# Supplementary Note: Sequential Mutation of a Minibinder Against UPF0235 Protein GWN00_26700

The target was UPF0235 protein GWN00_26700, a bacterial protein, shown here as the sequence used for design.

Target sequence: MQKFKITNAEGGAAFQVMVTPNANTNQLIGKENDVVQIDLKVVSNHAAIDRALVAFLAEKLGLSLEKIAITAGKSVEKRVVIVMGITPEEVEERLFR

Starting binder sequence: SSMFEKMLEVVKLFGDFAEKNPKEAELGEGFVLDLFKVMAEAEKKPDEKIPVPKHVLEILEKMEKEVDDEKKKVVKEVLEYLKKKQNQ

The predicted pose of the binder on its target:
């Protein structure tokens, strides 16, 4: 299981997320094959998922919204997330402690 | 703003671009991860040329042509930065 490492002056990390929409609650489920699994209480819509995912990650990681970028690829549920201002080790600690 | 901040903006723009470009959407996870890796390596090695994956450059070039005029500048800045860092 690998995390991206960052060596820039600002620190940063990249990781993959799988979202399960229409969940009963917003919660971090775990990590499977280096993909972070997250349940979100949100309809299965790209924009709704993106807003809910950014808000959830901002709270969990203690980051402001401008420090988080996500990309919605082909899949409704899968995202690549890039964060600035924390290290990959800090991401793992704050998500999975 | 640092080149890493400009990369974050490009990743946000790629999200909108991918919604309109299904073929590139299929490549999006690999593109974003490889863009992140190459930008991080470029910062580690400010005085060295580094390998830059061709698909990263190709997607950035397509984005530069297709994003709105006000957004072209940030895409072009990242593209030109990587072209200067590229091994040739």
């Amino acid at each position: 299981m690998q995390k991206f490492k960052i060596t820039n002056a600002e620190g940063g990390a990249a990781f993959q997320v799988m979202v399960t929409p229409n969940a009963n609650t917003n919660q971090l489920i775990g990590k499977e094959n280096d993909v972070v699994q997250i349940d979100l209480k949100v309809v299965s819509n790209h924009a709704a998922i993106d807003r809910a995912l950014v808000a959830f990650l901002a709270e969990k990681l203690g980051l402001s919204l401008e420090k988080i970028a996500i990309t919605a690829g082909k899949s409704v549920e899968k995202r690549v997330v890039i964060v600035m201002g924390i290290t990959p080790e800090e991401v793992e600690e704050r998500l999975f402690r | 703003s640092s080149m890493f901040e400009k990369m974050l903006e490009v990743v946000k723009l790629f999200g909108d671009f991918a919604e309109k470009n299904p073929k590139e959407a299929e490549l999006g996870e690999g593109f974003v991860l490889d863009l992140f890796k190459v930008m991080a390596e470029a910062e580690k090695k400010p005085d060295e040329k580094i390998p830059v994956p061709k698909h990263v450059l190709e997607i950035l070039e397509k984005m530069e042509k297709e994003v709105d005029d006000e957004k072209k500048k940030v895409v072009k800045e990242v593209l030109e930065y990587l072209k200067k860092k590229q091994n040739q």

Every structure and every verdict on binding below was computed, and none has been tested in the laboratory.

## 1. E to D at position 43

The first round took the starting design as the baseline and made one mutation in the binder's helix 2, E to D at position 43. Predicted binding was unchanged, so the baseline stayed as it was. In the baseline, E43 lay against the target's N8, and its side chain hydrogen-bonded to the backbone of the target's A9. D43 kept only slight contact, with the target's I6 and T7. Aspartate has the same charge but a shorter side chain, which may explain the lost hydrogen bond; the prediction apparently did not depend on it.

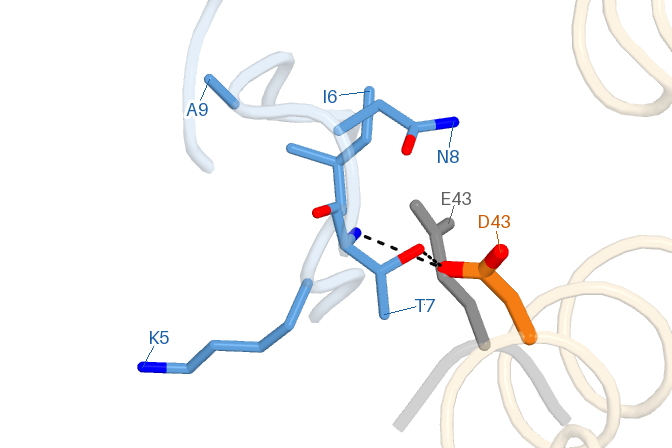
Close-up of E to D at position 43, with the old side chain in gray, the new one in orange and the target's K5, I6, T7, N8 and A9 in blue. Here and below, any dashes link polar atoms that lie close in one sampled model; the text follows the consensus of the predictions, so the two can differ.

## 2. E to M at position 5

This round's mutation was E to M at position 5, in the binder's helix 1. The variant ranked level with the baseline, which was kept. E5 had rested against the target's M84 while sitting near another negative charge, the target's E10. M5 held the contact with M84 and removed the like-charge pairing. Relief from that repulsion might have been expected to help, but any gain was too small to change the ranking.

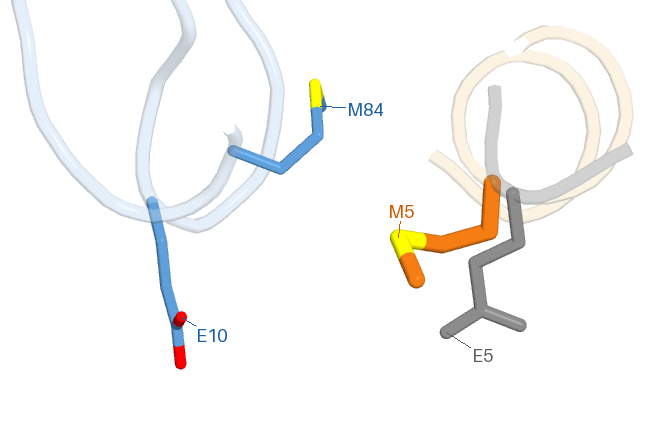
Close-up of E to M at position 5, with the target's E10 and M84.

## 3. L to K at position 33

In helix 2 of the binder, L was changed to K at position 33. The variant ranked worse, and the baseline was retained. L33 had packed against the target's F4 and V80, both nonpolar. For K33 the model gave no reliable placement, so its new contacts cannot be described. A likely reason for the loss is that a charged side chain is poorly suited to a spot lined by nonpolar residues.

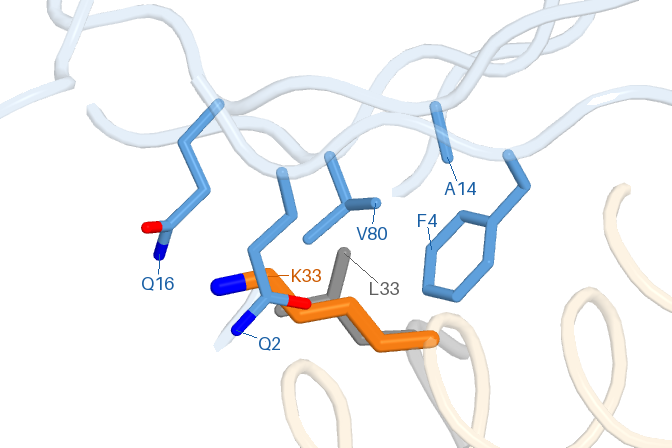
Close-up of L to K at position 33, with the target's Q2, F4, A14, Q16 and V80.

## 4. L to F at position 8 with F to L at position 36

Two mutations were made together: L to F at position 8 in helix 1, and F to L at position 36 in helix 2. Predicted binding did not change, and the baseline stood. F8 kept L8's contacts with the target's A69, I82 and M84 and added K67 and I68. L36 kept F36's contacts with the target's F4 and I82 but lost I6, A13 and A14. The binder's V11 also lost its contact with the target's A69. Gains at one position may have offset losses at the other, though the pair cannot show this.

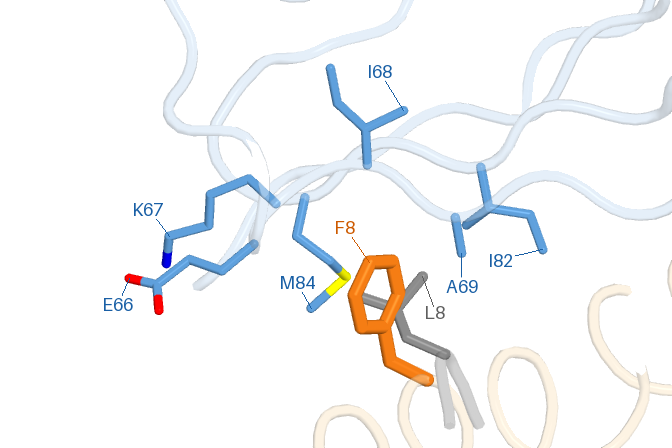
Close-up of L to F at position 8, with the target's E66, K67, I68, A69, I82 and M84.

## 5. L to Y at position 8

Position 8 was mutated again, this time alone, from L to Y. The variant was predicted to bind more weakly, so the baseline was unchanged. Y8 kept all of L8's contacts, with the target's A69, I82 and M84, and its side chain gained a hydrogen bond to the backbone of the target's E66. Elsewhere, the binder's E5 moved away from the target's E10 and M84, and V11 lost A69. Tyrosine's polar hydroxyl may be a poor match for this largely nonpolar site, even with a hydrogen bond in return.

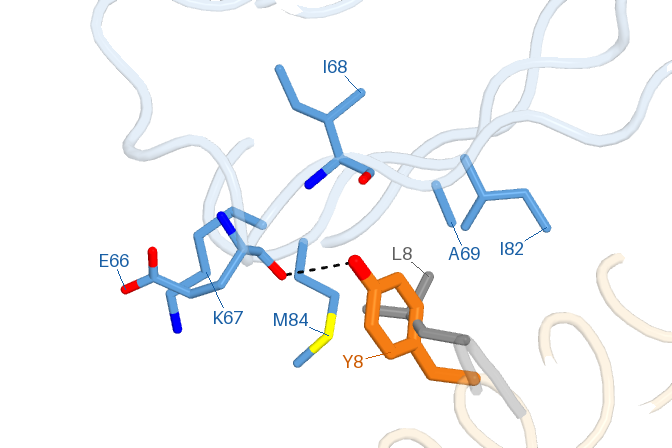
Close-up of L to Y at position 8, with the target's E66, K67, I68, A69, I82 and M84.

## 6. L to V at position 33 with E to H at position 43

Both mutations in this round were in helix 2: L to V at position 33 and E to H at position 43. Together they were expected to reduce affinity, and the baseline was kept. V33 exchanged L33's contacts with the target's F4 and V80 for one with M1. H43 had no lasting contact with the target, where E43 had touched N8 and bonded to the backbone of A9. In helix 1, the binder's F4 lost the target's I6, and E5 lost M84. Valine's smaller side chain may fill the site less well, but the share of each mutation is unknown.

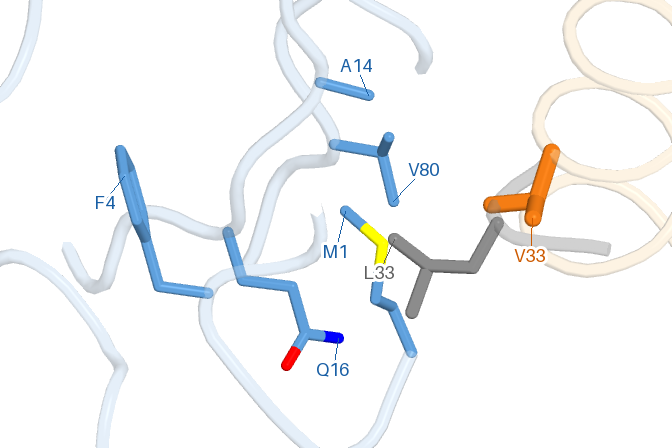
Close-up of L to V at position 33, with the target's M1, F4, A14, Q16 and V80.

## 7. V to L at position 11 with E to K at position 29

Here V became L at position 11 in helix 1, and E became K at position 29 in helix 2. The double variant ranked far worse, leaving the baseline in place. V11 had packed on the target's A69 and I82, and E29 on V80. Neither replacement could be placed with confidence. Reversing the charge at position 29 may have contributed, but the two mutations were not separated.

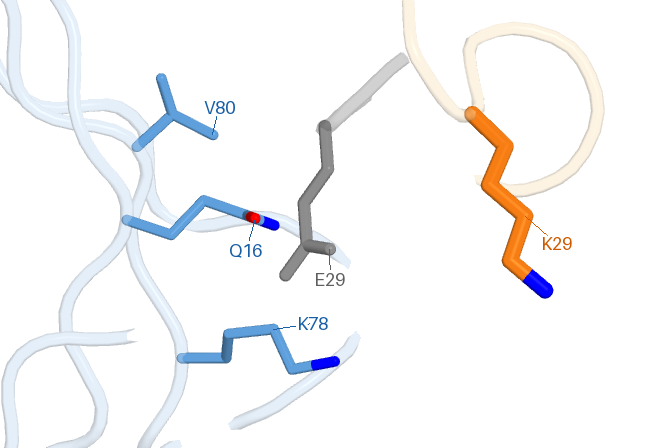
Close-up of E to K at position 29, the variant laid onto the earlier design's pose, with the target's Q16, K78 and V80.

## 8. F to M at position 4 with V to I at position 74

The mutations were F to M at position 4, in helix 1, and V to I at position 74, in helix 4. Together they were predicted to stabilize the complex, and the variant became the new baseline, carrying M4 and I74. F4 had packed on the target's I6 and N8; M4 turned instead to M84, while the binder's E5 gave up its own contact with M84. Position 74 had no steady contact with the target before or after. Flexible, nonpolar methionine may suit the area around M84, but I74 could also have contributed.

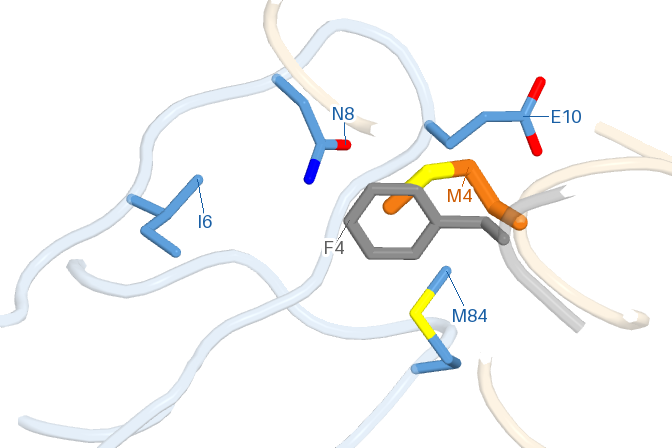
Close-up of F to M at position 4, with the target's I6, N8, E10 and M84.

## 9. K to Y at position 12 with E to Q at position 43

Against the updated baseline, K was changed to Y at position 12 in helix 1, and E to Q at position 43 in helix 2. Predicted binding was reduced, so neither mutation was carried forward. K12's side chain had hydrogen-bonded to the backbone of the target's E66 and packed on A69. Y12 kept A69 but bonded to the backbone of I68 instead. Q43 settled more firmly on the target's N8 than E43 had. Loss of lysine's long, charged side chain may have been costly, though the pairing leaves this open.

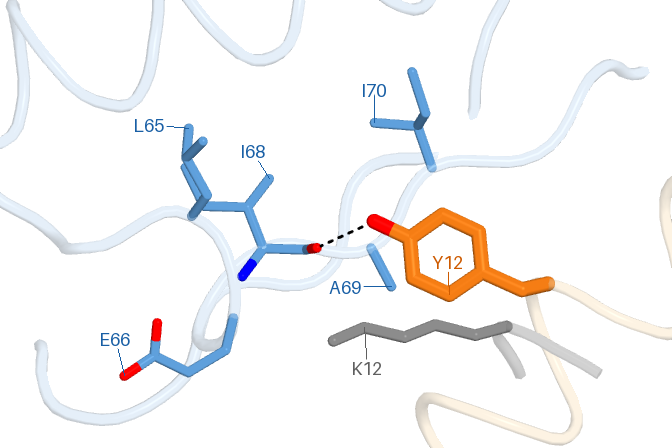
Close-up of K to Y at position 12, with the target's L65, E66, I68, A69 and I70.

## 10. F to L at position 36

F to L at position 36, previously seen only in a pair, was now made alone. It was predicted to destabilize the complex strongly, and the baseline remained. F36 had packed on the target's I6, A13, A14 and I82. L36 kept A14 and picked up F4, but lost the other three. Leucine is nonpolar too, so the likely cost was the bulk and aromatic ring of phenylalanine.

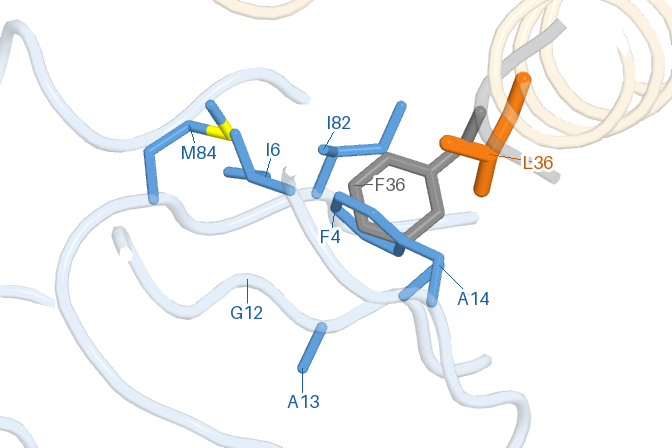
Close-up of F to L at position 36, with the target's F4, I6, G12, A13, A14, I82 and M84.

## 11. L to F at position 33

At position 33 in helix 2, L was replaced by F. The variant ranked about equal to the baseline, which was retained. L33 packed on the target's V80; F33 kept that contact and added K5 and A14. Both side chains are nonpolar, which may be why the site accepted either, but the added contacts brought no predicted gain.

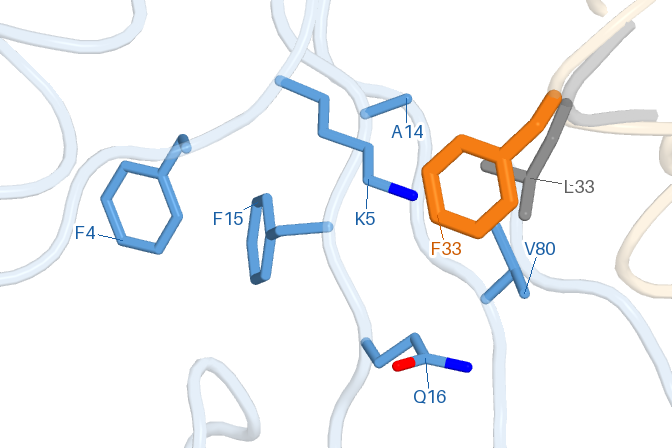
Close-up of L to F at position 33, with the target's F4, K5, A14, F15, Q16 and V80.

## 12. K to P at position 12

K was changed to P at position 12, within helix 1. The variant was predicted to bind more weakly, and the baseline stayed. K12's hydrogen bond to the backbone of the target's E66 disappeared, and P12 only grazed A69 and I70. Nearby, the binder's V11 gained the target's T71, and the backbone of G15 hydrogen-bonded to T71, while L8 lost K67 and F36 lost I6. Proline has neither lysine's reach nor its charge, a probable reason for the loss.

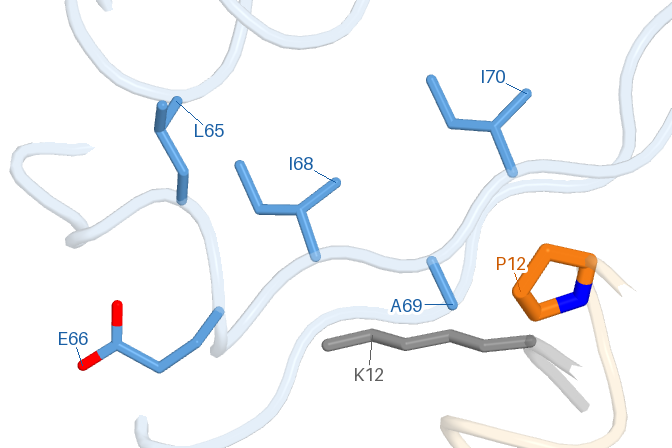
Close-up of K to P at position 12, with the target's L65, E66, I68, A69 and I70.

## 13. V to A at position 32 with I to V at position 50

V became A at position 32 in helix 2, and I became V at position 50 in a loop. The pair was expected to enhance affinity and was carried forward as the new baseline. V32 had packed on the target's T71 and I82; A32 kept only T71. Position 50 had no steady contact with the target in either form. The smaller alanine may have eased crowding, but the contacts do not show this, and V50 may have played a part.

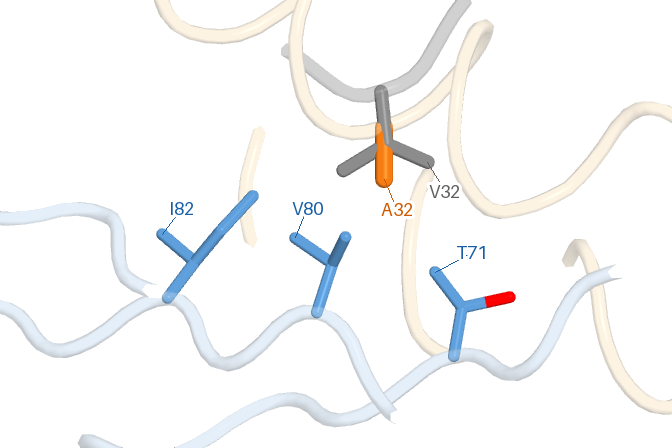
Close-up of V to A at position 32, with the target's T71, V80 and I82.

## 14. E to M at position 26 with F to W at position 36

Two helix 2 mutations were combined: E to M at position 26 and F to W at position 36. The variant ranked far worse, and the baseline was kept. W36 held all of F36's contacts, with the target's I6, G12, A13, A14 and I82, and added F4. M26, however, had only a slight touch on the target's K74, where E26 had packed, and the binder's E5 lost a salt bridge with K67. Weaker pairing of opposite charges may have contributed, but the larger tryptophan could also be at fault.

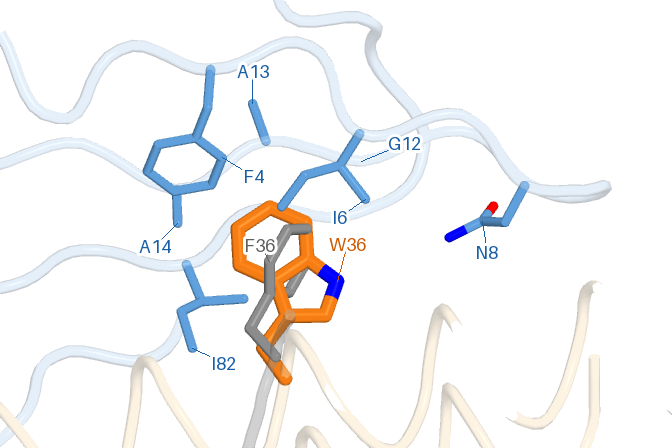
Close-up of F to W at position 36, with the target's F4, I6, N8, G12, A13, A14 and I82.

## 15. V to A at position 38

A single mutation, V to A, was made at position 38 in helix 2. The variant ranked better and became the new baseline. Neither V38 nor A38 had a steady contact with the target, so the interface contacts do not explain the predicted gain. An effect within the binder itself is possible.

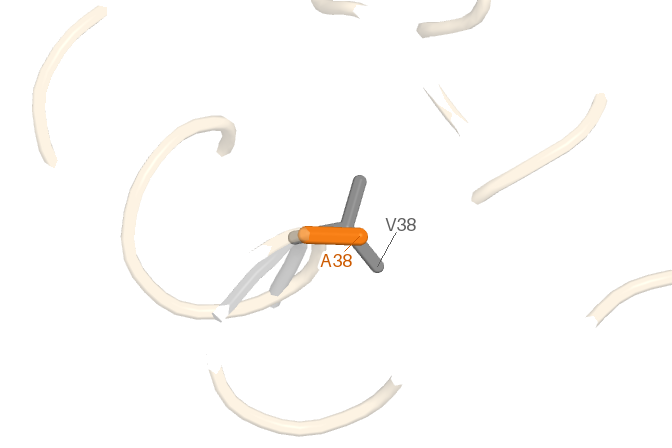
Close-up of V to A at position 38, where no target residue is near enough to be drawn.

## 16. A to P at position 40

A was changed to P at position 40, also in helix 2. Predicted binding was sharply reduced, and the baseline was unchanged. A40 had only brushed the target's A9, and P40 only brushed I6 and T7. Larger shifts came elsewhere: the binder's M7 and V11 lost the target's I82, and A32 lost T71, while M4 gained I6 and E5 gained M84. Proline commonly disrupts helices, which may explain changes so far from the mutation.

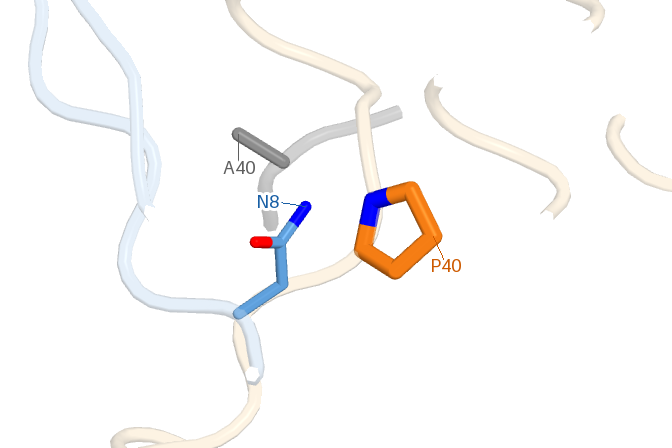
Close-up of A to P at position 40, the old binder laid onto the new pose, with the target's N8.

## 17. E to L at position 29 with F to L at position 36

In helix 2, E was changed to L at position 29 and F to L at position 36. The double variant was predicted to bind much more weakly, so the baseline stood. E29 had packed on the target's A72, G73, K78 and V80, and F36 on T7, G12, A13, A14 and I82. Neither leucine could be placed reliably. Losing the negative charge near K78 and the aromatic ring at position 36 may both have hurt, in unknown proportion.

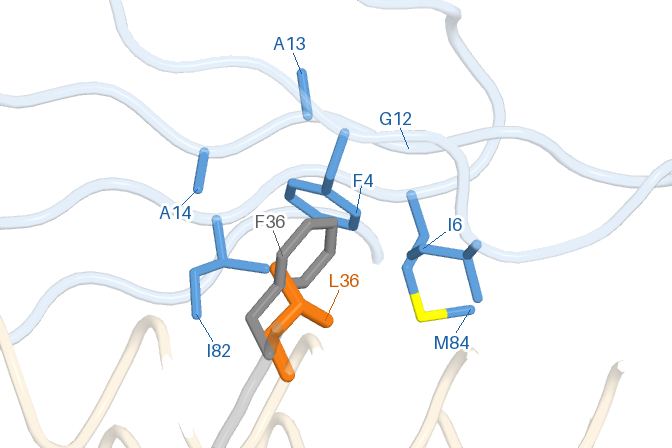
Close-up of F to L at position 36, with the target's F4, I6, G12, A13, A14, I82 and M84.

## Final design

The best design was the baseline set in round 15, with M4, A32, A38, V50 and I74. It ranked far better than the starting design.

Final binder sequence: SSMMEKMLEVVKLFGDFAEKNPKEAELGEGFALDLFKAMAEAEKKPDEKVPVPKHVLEILEKMEKEVDDEKKKIVKEVLEYLKKKQNQ

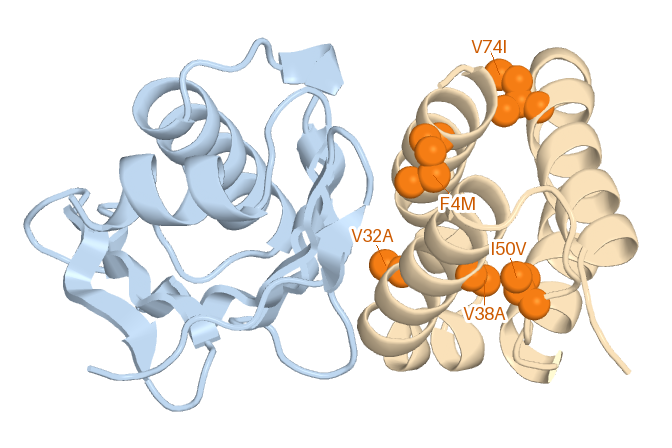
The whole final complex, with the target in pale blue, the binder in pale orange and the side chains that differ from the start as orange spheres.

## What this target wants from a binder

The predictions favor two binder helices that place nonpolar side chains against the target's A69, V80, I82 and M84, with charged residues at the edges.

In helix 1, M4, M7, L8 and V11 form the nonpolar face. Methionine at position 4 was favored over phenylalanine, though only alongside I74. Leucine is the safer choice at position 8: tyrosine ranked worse, while phenylalanine was tolerated in a pair. Lysine suits position 12, where it reaches the backbone of the target's E66; proline ranked worse alone, as did tyrosine in a pair.

In helix 2, F36 is the clearest anchor. Leucine there ranked far worse alone, although an earlier pair with F8 had been neutral, and tryptophan failed in a pair. Position 33 needs a sizable nonpolar side chain, either leucine or phenylalanine, and lysine should be avoided. Small alanine is favored at position 32, with the doubt that V50 came with it. Glutamates at positions 26 and 29 lie near the target's K74 and K78 and are best kept, though their replacements were tested only in pairs. Position 43 is less demanding, since aspartate did as well as glutamate.

Proline is best kept out of both helices. Finally, more contacts did not guarantee a better ranking: Y8 and F33 added some without any predicted gain, while A38 improved the ranking without touching the target.